Q: The site on this ComF family protein mixes exposed aromatic rings with charged side chains. How does a binder cover the greasy parts without leaving the polar groups short of partners? I have the target and an 89-residue helical minibinder to start from.

Target: MESRFGHLAIEALFPRFCVSCKREGFLMCQTCLDHWTPVSVPAFCAFCGVMGSTWTCGKCRKDVYLDGLTPFISYGNPLFRELLFSWKYDGDQSVQEIFLRSLRRALPSFSLPTSVSCVTYVPLHSSRERFRGFDQALQIAQWAGELFDLPIQTLVYRAQRTVPRARTKQEERRVGEMDDVFKLIDGVSIPEYILLCDDVFTSGSTMDAVARVLKKHGAKTVWGFVLAKGG

Starting binder: MKLSEEEKKELLKELAKYFQKKVEKAFGKGKVEGANEFFMMRAVQAYRIAKNQGNEDLAEVLKELMRQVLKEREFDPDFKEFVEDILKE

In silico complex, binder last:
Amino acid sequence: MESRFGHLAIEALFPRFCVSCKREGFLMCQTCLDHWTPVSVPAFCAFCGVMGSTWTCGKCRKDVYLDGLTPFISYGNPLFRELLFSWKYDGDQSVQEIFLRSLRRALPSFSLPTSVSCVTYVPLHSSRERFRGFDQALQIAQWAGELFDLPIQTLVYRAQRTVPRARTKQEERRVGEMDDVFKLIDGVSIPEYILLCDDVFTSGSTMDAVARVLKKHGAKTVWGFVLAKGG
Amino acid sequence: MKLSEEEKKELLKELAKYFQKKVEKAFGKGKVEGANEFFMMRAVQAYRIAKNQGNEDLAEVLKELMRQVLKEREFDPDFKEFVEDILKE
Repeated sequence: MESRFGHLAIEALFPRFCVSCKREGFLMCQTCLDHWTPVSVPAFCAFCGVMGSTWTCGKCRKDVYLDGLTPFISYGNPLFRELLFSWKYDGDQSVQEIFLRSLRRALPSFSLPTSVSCVTYVPLHSSRERFRGFDQALQIAQWAGELFDLPIQTLVYRAQRTVPRARTKQEERRVGEMDDVFKLIDGVSIPEYILLCDDVFTSGSTMDAVARVLKKHGAKTVWGFVLAKGG
Repeated sequence: MKLSEEEKKELLKELAKYFQKKVEKAFGKGKVEGANEFFMMRAVQAYRIAKNQGNEDLAEVLKELMRQVLKEREFDPDFKEFVEDILKE
């Protein structure tokens, strides 16, 4: 940078500050990390929001395959969104420790079906390359495997779909109801009781598409585990 | 840091050039999903730092940089909404 602001200007502007207390030197300082207790997420149906249970409610169960969801935090939490996007796009490894420590603290409050015996994750799109990117869903599955003492297995991949440039949005919605988006890994045996991981649950269409493939091939229960439930 | 209105305009021009150069270097390597978001996240953090230090003039310049870049480049919609919320502060 050759200007009256010199090389001090740009690179020197980006030291780390705690996203919570603004103390310099850390993305989240140890004191804030020790006291960060994300607000408990109420038990509700992930698809319609009816309260009372983390299981997919009887009404929604007619249209979806995911049996329930265990979220860690609300997506609307402003500290979470800043940490998420620092992790996802800035590649900050210290965010991984922040999330893992917070998940360990929350472990006694997580509710899962006792029969869950295997962890898997929503796969990345294989044709995409990401700038400084990594697989968040896989990382969350690795954390879940540690937290719940469960084996991790890759069960599905995201098939490449060539969408003609002339196709309308209506045609895209009718292209197989997500049937062609996810496919089983060749030769895998599908466990009956699966914990399915991803970073954020919003409409749930992606996670449910994976659950559909798993259930059509032998799974009895597919339970979601995510960092955050959106809206 | 105190900046005149002229100095704010000059700094904004230099930061915009720096941003463009870094993103173009990343795109010049081919596949670049997330490059815009990566560099915008650096701008967001710089803005947070300026606000925390009470450096209102620099914070104003960084906020304007974020506005300009959001208009000129494509972003993931959820990330764009996050940045737009920051711009409303």

A: We can compare variants, each against the template, meaning the best design so far. All structures and binding outcomes here are computed rather than measured.

Q: In terms of binding, is the E37T variant an improvement or a regression over the starting design?

A: A predicted regression. E37, in the binder's second helix, rests against target Y89, and with threonine the complex has no reliably modelled arrangement. Threonine is shorter and branches close to the backbone, so it may reach the ring poorly or unsettle the helix, but there are no dependable new contacts to check that against.

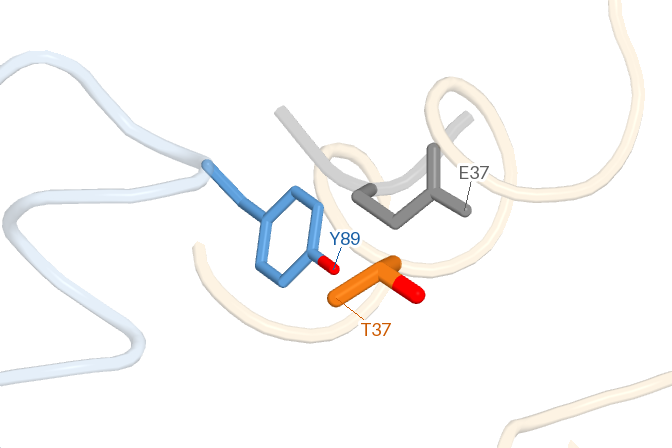
E37T beside target Y89, with the old side chain in gray, the new one in orange and target residues in blue. Dashes in these pictures mark polar contacts in a single prediction; the discussion ignores those that don't recur across predictions.

Q: Suppose E14T is introduced into the binder. What happens to its binding?

A: Probably little change at all, according to the prediction. In the first helix, E14 lies against target S3 and hydrogen-bonds to it, whereas threonine only grazes target F5. Binder E10 also loses its salt bridge to target R4, and binder R42 its contact with target F14. These interactions seem dispensable, and the template keeps E14.

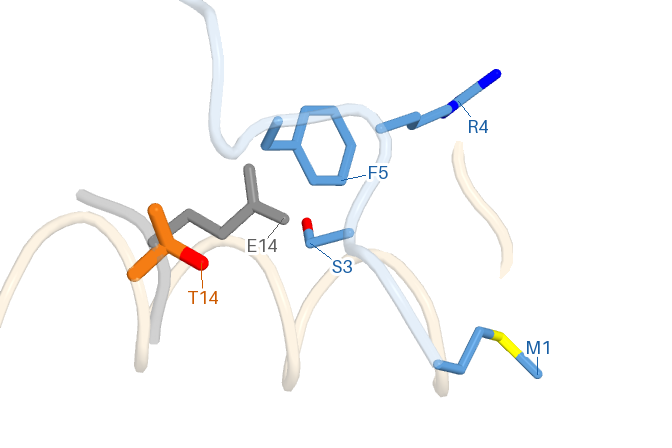
E14T with target S3, R4 and F5.

Q: Is this binder improved by F38Y?

A: It appears not; predicted binding stays about level. F38, in the second helix, touches target D90, F131 and R132. Tyrosine keeps the F131 and R132 contacts but gives up D90, and binder E14 no longer nestles against target S3. The retained ring presumably does much the same job, with no evident benefit from the hydroxyl.

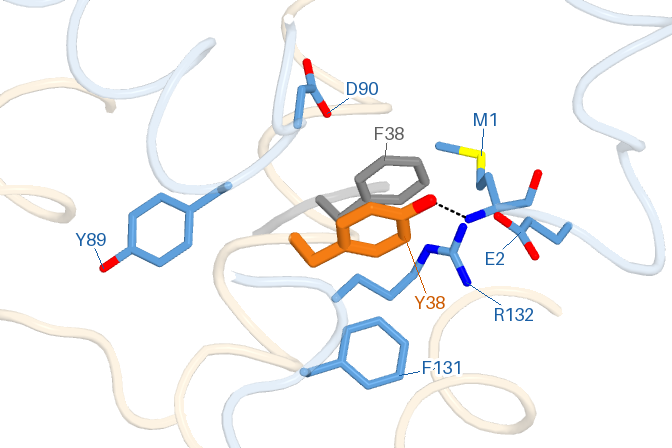
F38Y among target Y89, D90, F131 and R132.

Q: Good or bad for binding: F79D?

A: Bad, as modelled. F79, in the binder's fourth helix, sits against the rings of target F85 and Y89. With aspartate, the binder cannot be placed with confidence. A small charged group is probably a poor replacement for a broad hydrophobic face on this aromatic patch.

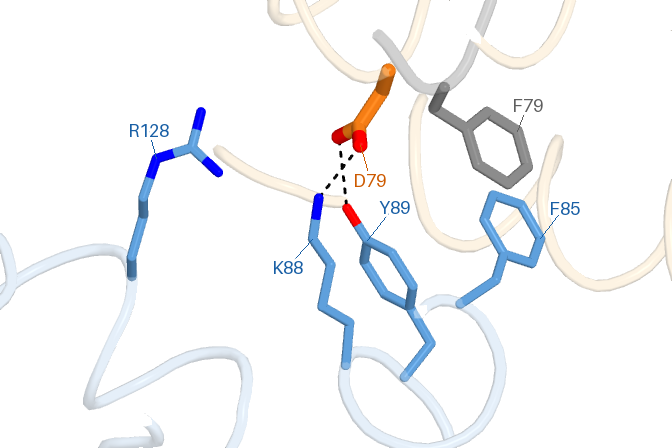
F79D with target F85, K88 and Y89.

Q: Is R42Q an improvement or a regression over the template?

A: An improvement in predicted binding, and it becomes the template. R42, in the second helix, touches target F14 and forms a salt bridge with target D90. Glutamine hydrogen-bonds to D90 instead, the binder shifts, and its Q45 also gains a hydrogen bond to D90. Lost along the way are binder E10's salt bridge to target R4, binder E14's hydrogen bond to target S3, and the backbone hydrogen bond between binder E33 and target F131. The smaller side chain may let the helix settle into a position that outweighs those losses.

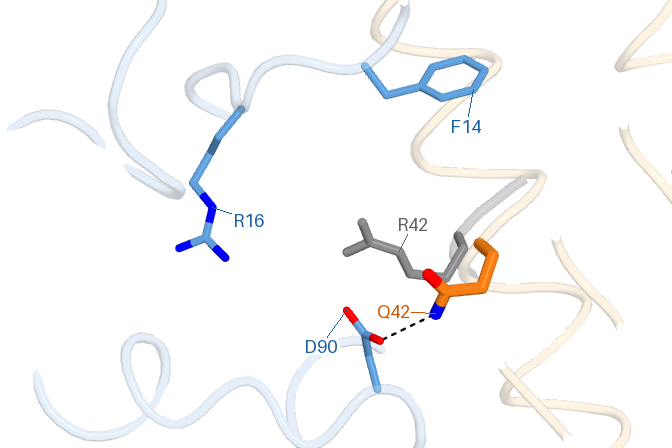
R42Q with target F14, R16 and D90.

Q: Suppose Q45L/D78L goes into that template. What happens?

A: Binding is predicted to improve, and both substitutions carry forward. In the second helix, Q45 hydrogen-bonds to target S86 and D90, while leucine simply lies against D90. In the fourth, D78 only brushes target Y75 and F85, while leucine fits against target Y75 and T202. Binder M41 gains contact with target Y89 and binder R48 with target E82, though binder L3 leaves target F5. Better nonpolar packing plausibly repays the lost hydrogen bonds, but neither leucine can be credited alone.

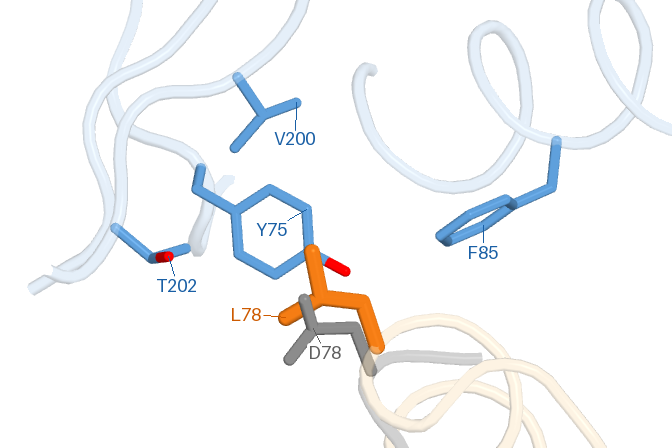
D78L with target Y75, F85, V200 and T202.

Q: Is the binder improved by M41N?

A: It appears not; modelled binding worsens. From the second helix, M41 spans target F85, S86, Y89 and D90. Asparagine offers only a hydrogen bond to D90. Binder L45 and R48 also lose their packing against target D90 and E82, respectively, although binder Y18 and L58 now reach target F14. The likely cost is the surface that long, flexible methionine covers and a short amide cannot.

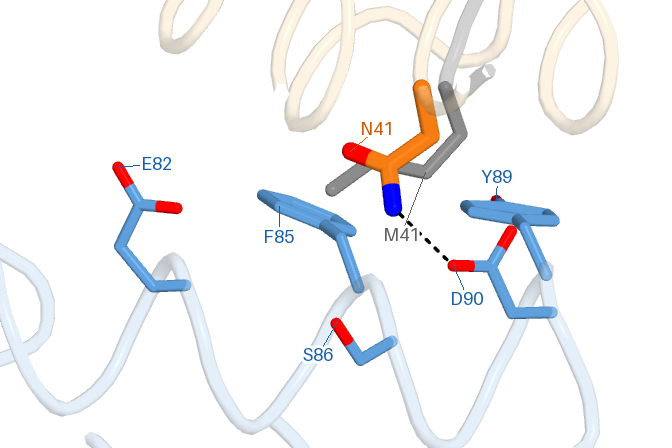
M41N facing target F85, S86, Y89 and D90.

Q: Is E37I good or bad for binding?

A: Bad, by a large predicted margin. Binder E37 still leans on target Y89 in the template, and the isoleucine variant yields no trustworthy docked structure. Like threonine, isoleucine removes the charge and branches next to the backbone. Either feature could be responsible, so an aromatic neighbour is not reason enough to make a position hydrophobic.

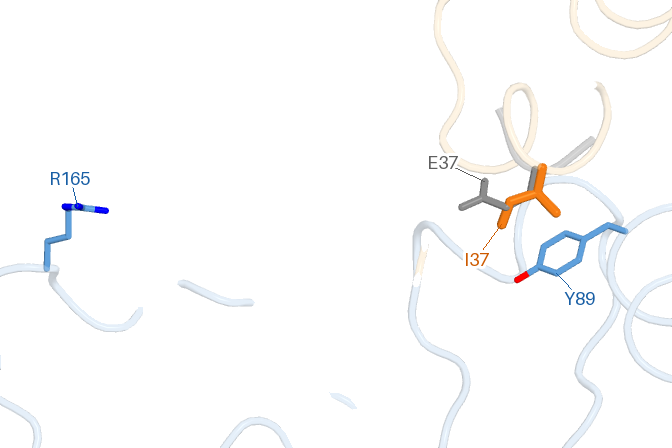
E37I with target Y89 and R165.

Q: And F38L: an improvement or a regression?

A: A regression in computed binding. In this template, binder F38 rests on target D90, whereas leucine only skims target Y89 and D90. Since tyrosine is tolerated in the starting design, the position seems to need the reach or flat shape of a ring.

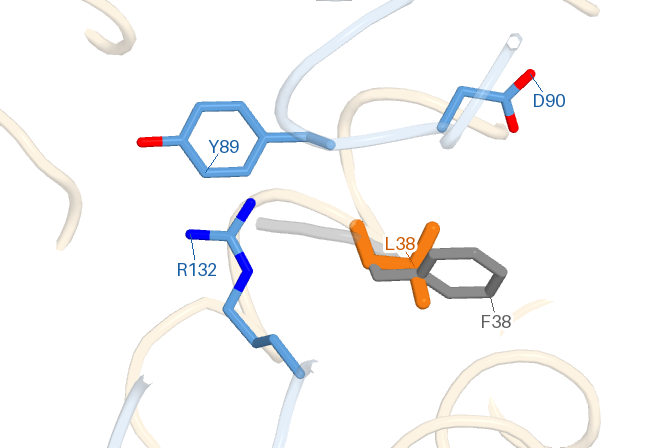
F38L with target Y89, D90 and R132.

Q: What would happen to binding with M41Y/F79E?

A: It would probably weaken, the prediction says. Binder Y41 keeps methionine's neighbours and adds a hydrogen bond to target S86. Binder E79 stays against target F85 and Y89, adding a salt bridge to target K88 and a hydrogen bond to Y89. Binder V44 also meets target F85. However, binder F38 moves from target D90 to Y89, and binder Q42 and L45 both lose D90. Disruption around that aspartate, or the cost of burying glutamate against rings, may outweigh the new bonds. The effects of the two substitutions cannot be separated, and neither is kept.

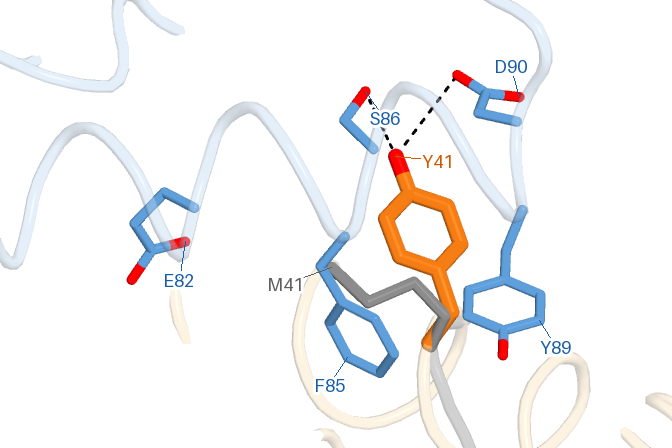
M41Y among target F85, S86, Y89 and D90.

Q: Does E74H improve the binder?

A: It appears not; expected binding hardly changes. E74 sits in a binder loop with no consistent target contact, and histidine makes only a glancing one with target A166. The position is probably too peripheral for this exchange to matter.

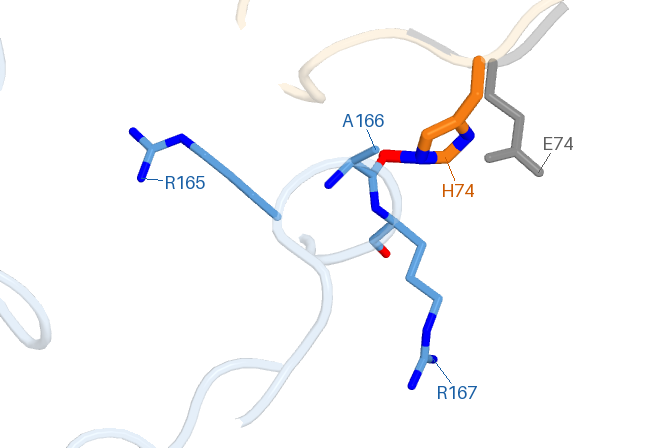
E74H with target R165, A166 and R167.

Q: Good or bad for binding: I49S?

A: Good, with a large predicted gain, and this variant is the new template. I49, in the second helix, lies against F14, P15 and F17 of a target loop. Serine still touches F14 and F17 and hydrogen-bonds to the backbone of P15. Binder Q53 now contacts target P15 and hydrogen-bonds to the backbone of target L13, while binder L58 reaches target F14. Binder F27 loses target F131, and binder N52 loses target K22. Loops often expose carbonyl oxygens, and a small hydroxyl-bearing residue may satisfy one while letting its neighbours approach.

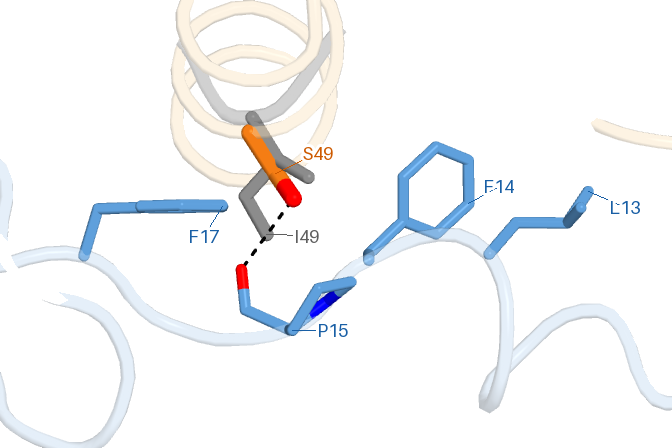
I49S with target L13, F14, P15 and F17.

Q: Against that template, is E14S an improvement or a regression?

A: Neither; it is predicted to perform on par. Binder E14 touches target S3 and F5, serine retains only F5, and binder E7 loses its salt bridge to target R4. As with threonine here, contacts near the start of the target chain seem to count for little. E14 stays.

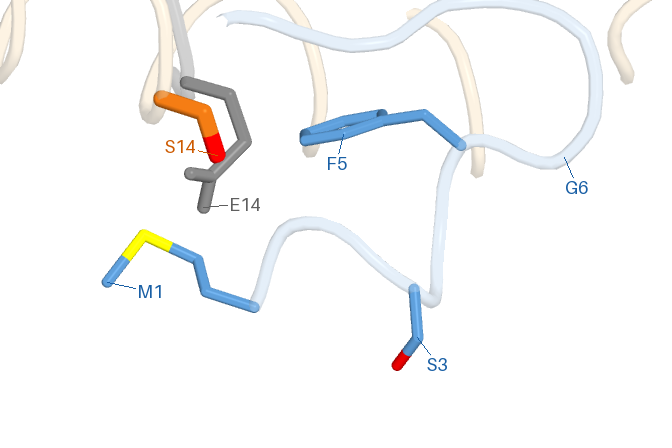
E14S with target S3, F5 and G6.

Q: Suppose F82Y is introduced. How does binding respond?

A: Little change is expected. F82, in the fourth helix, contacts target R81, E82 and F85. Tyrosine preserves these and adds a hydrogen bond to E82, while binder F27 trades target R132 for F131. The new bond may only repay the loss of bonds to water, and the template keeps phenylalanine.

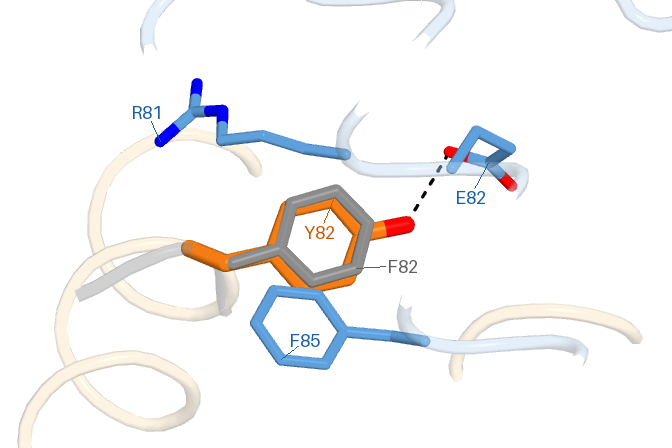
F82Y with target R81, E82 and F85.

Q: Is the binder improved by E33R?

A: Apparently not; computed binding is about the same. Binder E33, in a loop, forms a salt bridge with target R128. Arginine still lies against R128 but brings like charges together. Binder E10 gains a hydrogen bond to the backbone of target R4, and binder F27 loses target R132. Water may screen the charges, though the contacts alone do not explain the tolerance. The template is unchanged.

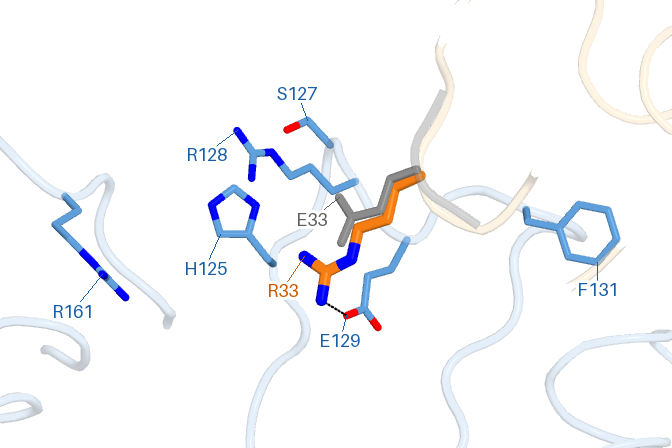
E33R with target S127, R128 and F131.

Q: Y18F: good or bad for binding?

A: Neither good nor bad in the prediction. In the first helix, both rings lie against target I10 and E11, although binder L62 loses touch with target F14 in the variant. The hydroxyl seems unimportant, and the substitution is not carried forward.

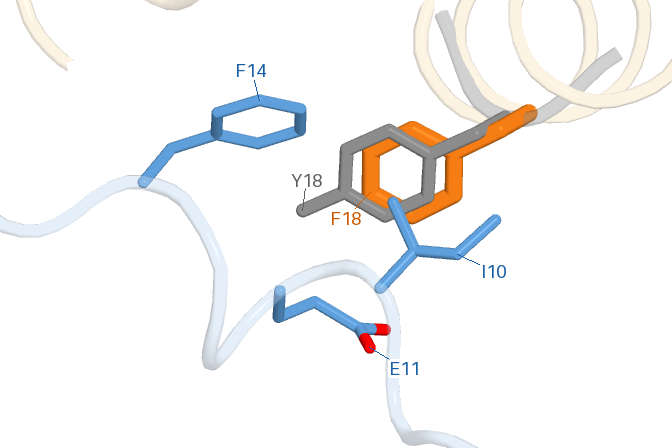
Y18F with target I10, E11 and F14.

Q: Which design ranks best overall?

A: The one carrying R42Q/Q45L/I49S/D78L. Its predicted binding is far better than the starting design's, and its interface is modelled with confidence.

Final binder: MKLSEEEKKELLKELAKYFQKKVEKAFGKGKVEGANEFFMMQAVLAYRSAKNQGNEDLAEVLKELMRQVLKEREFDPLFKEFVEDILKE

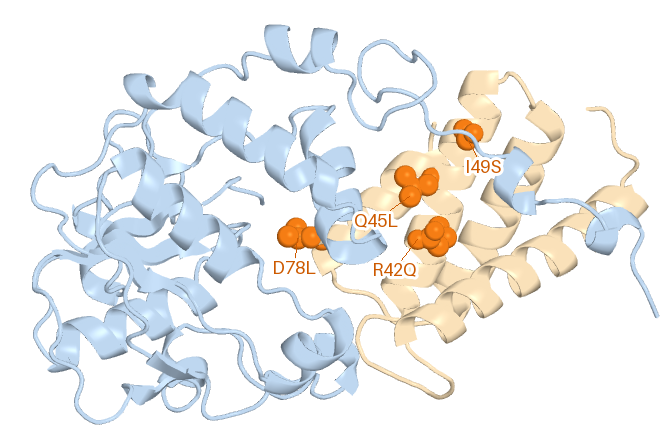
The whole final complex, with the target in pale blue, the binder in pale orange and the side chains of R42Q/Q45L/I49S/D78L as orange spheres.

Q: So what does this target want from a binder?

A: The predictions favor close packing from the binder's second and fourth helices, with neutral hydrogen-bonding groups at particular spots. Around target F85, Y89 and D90, they favor long, nonpolar methionine at binder position 41, aromatic rings at 38 and 79, glutamate at 37, and glutamine over arginine at 42. Leucines at 45 and 78 are favored as a pair, and either phenylalanine or tyrosine serves at 82. At the target loop around P15, they favor small, polar serine at binder position 49, with binder Q53 also bonding to the target backbone.

They disfavor threonine or isoleucine at binder position 37, leucine at 38, asparagine at 41, aspartate at 79, and the M41Y/F79E combination. The substitutions at 14, 18, 33 and 74 make little predicted difference. An added hydrogen bond or salt bridge does not by itself improve modelled binding, so avoid gaining one at the expense of the packing around target F85, Y89 and D90.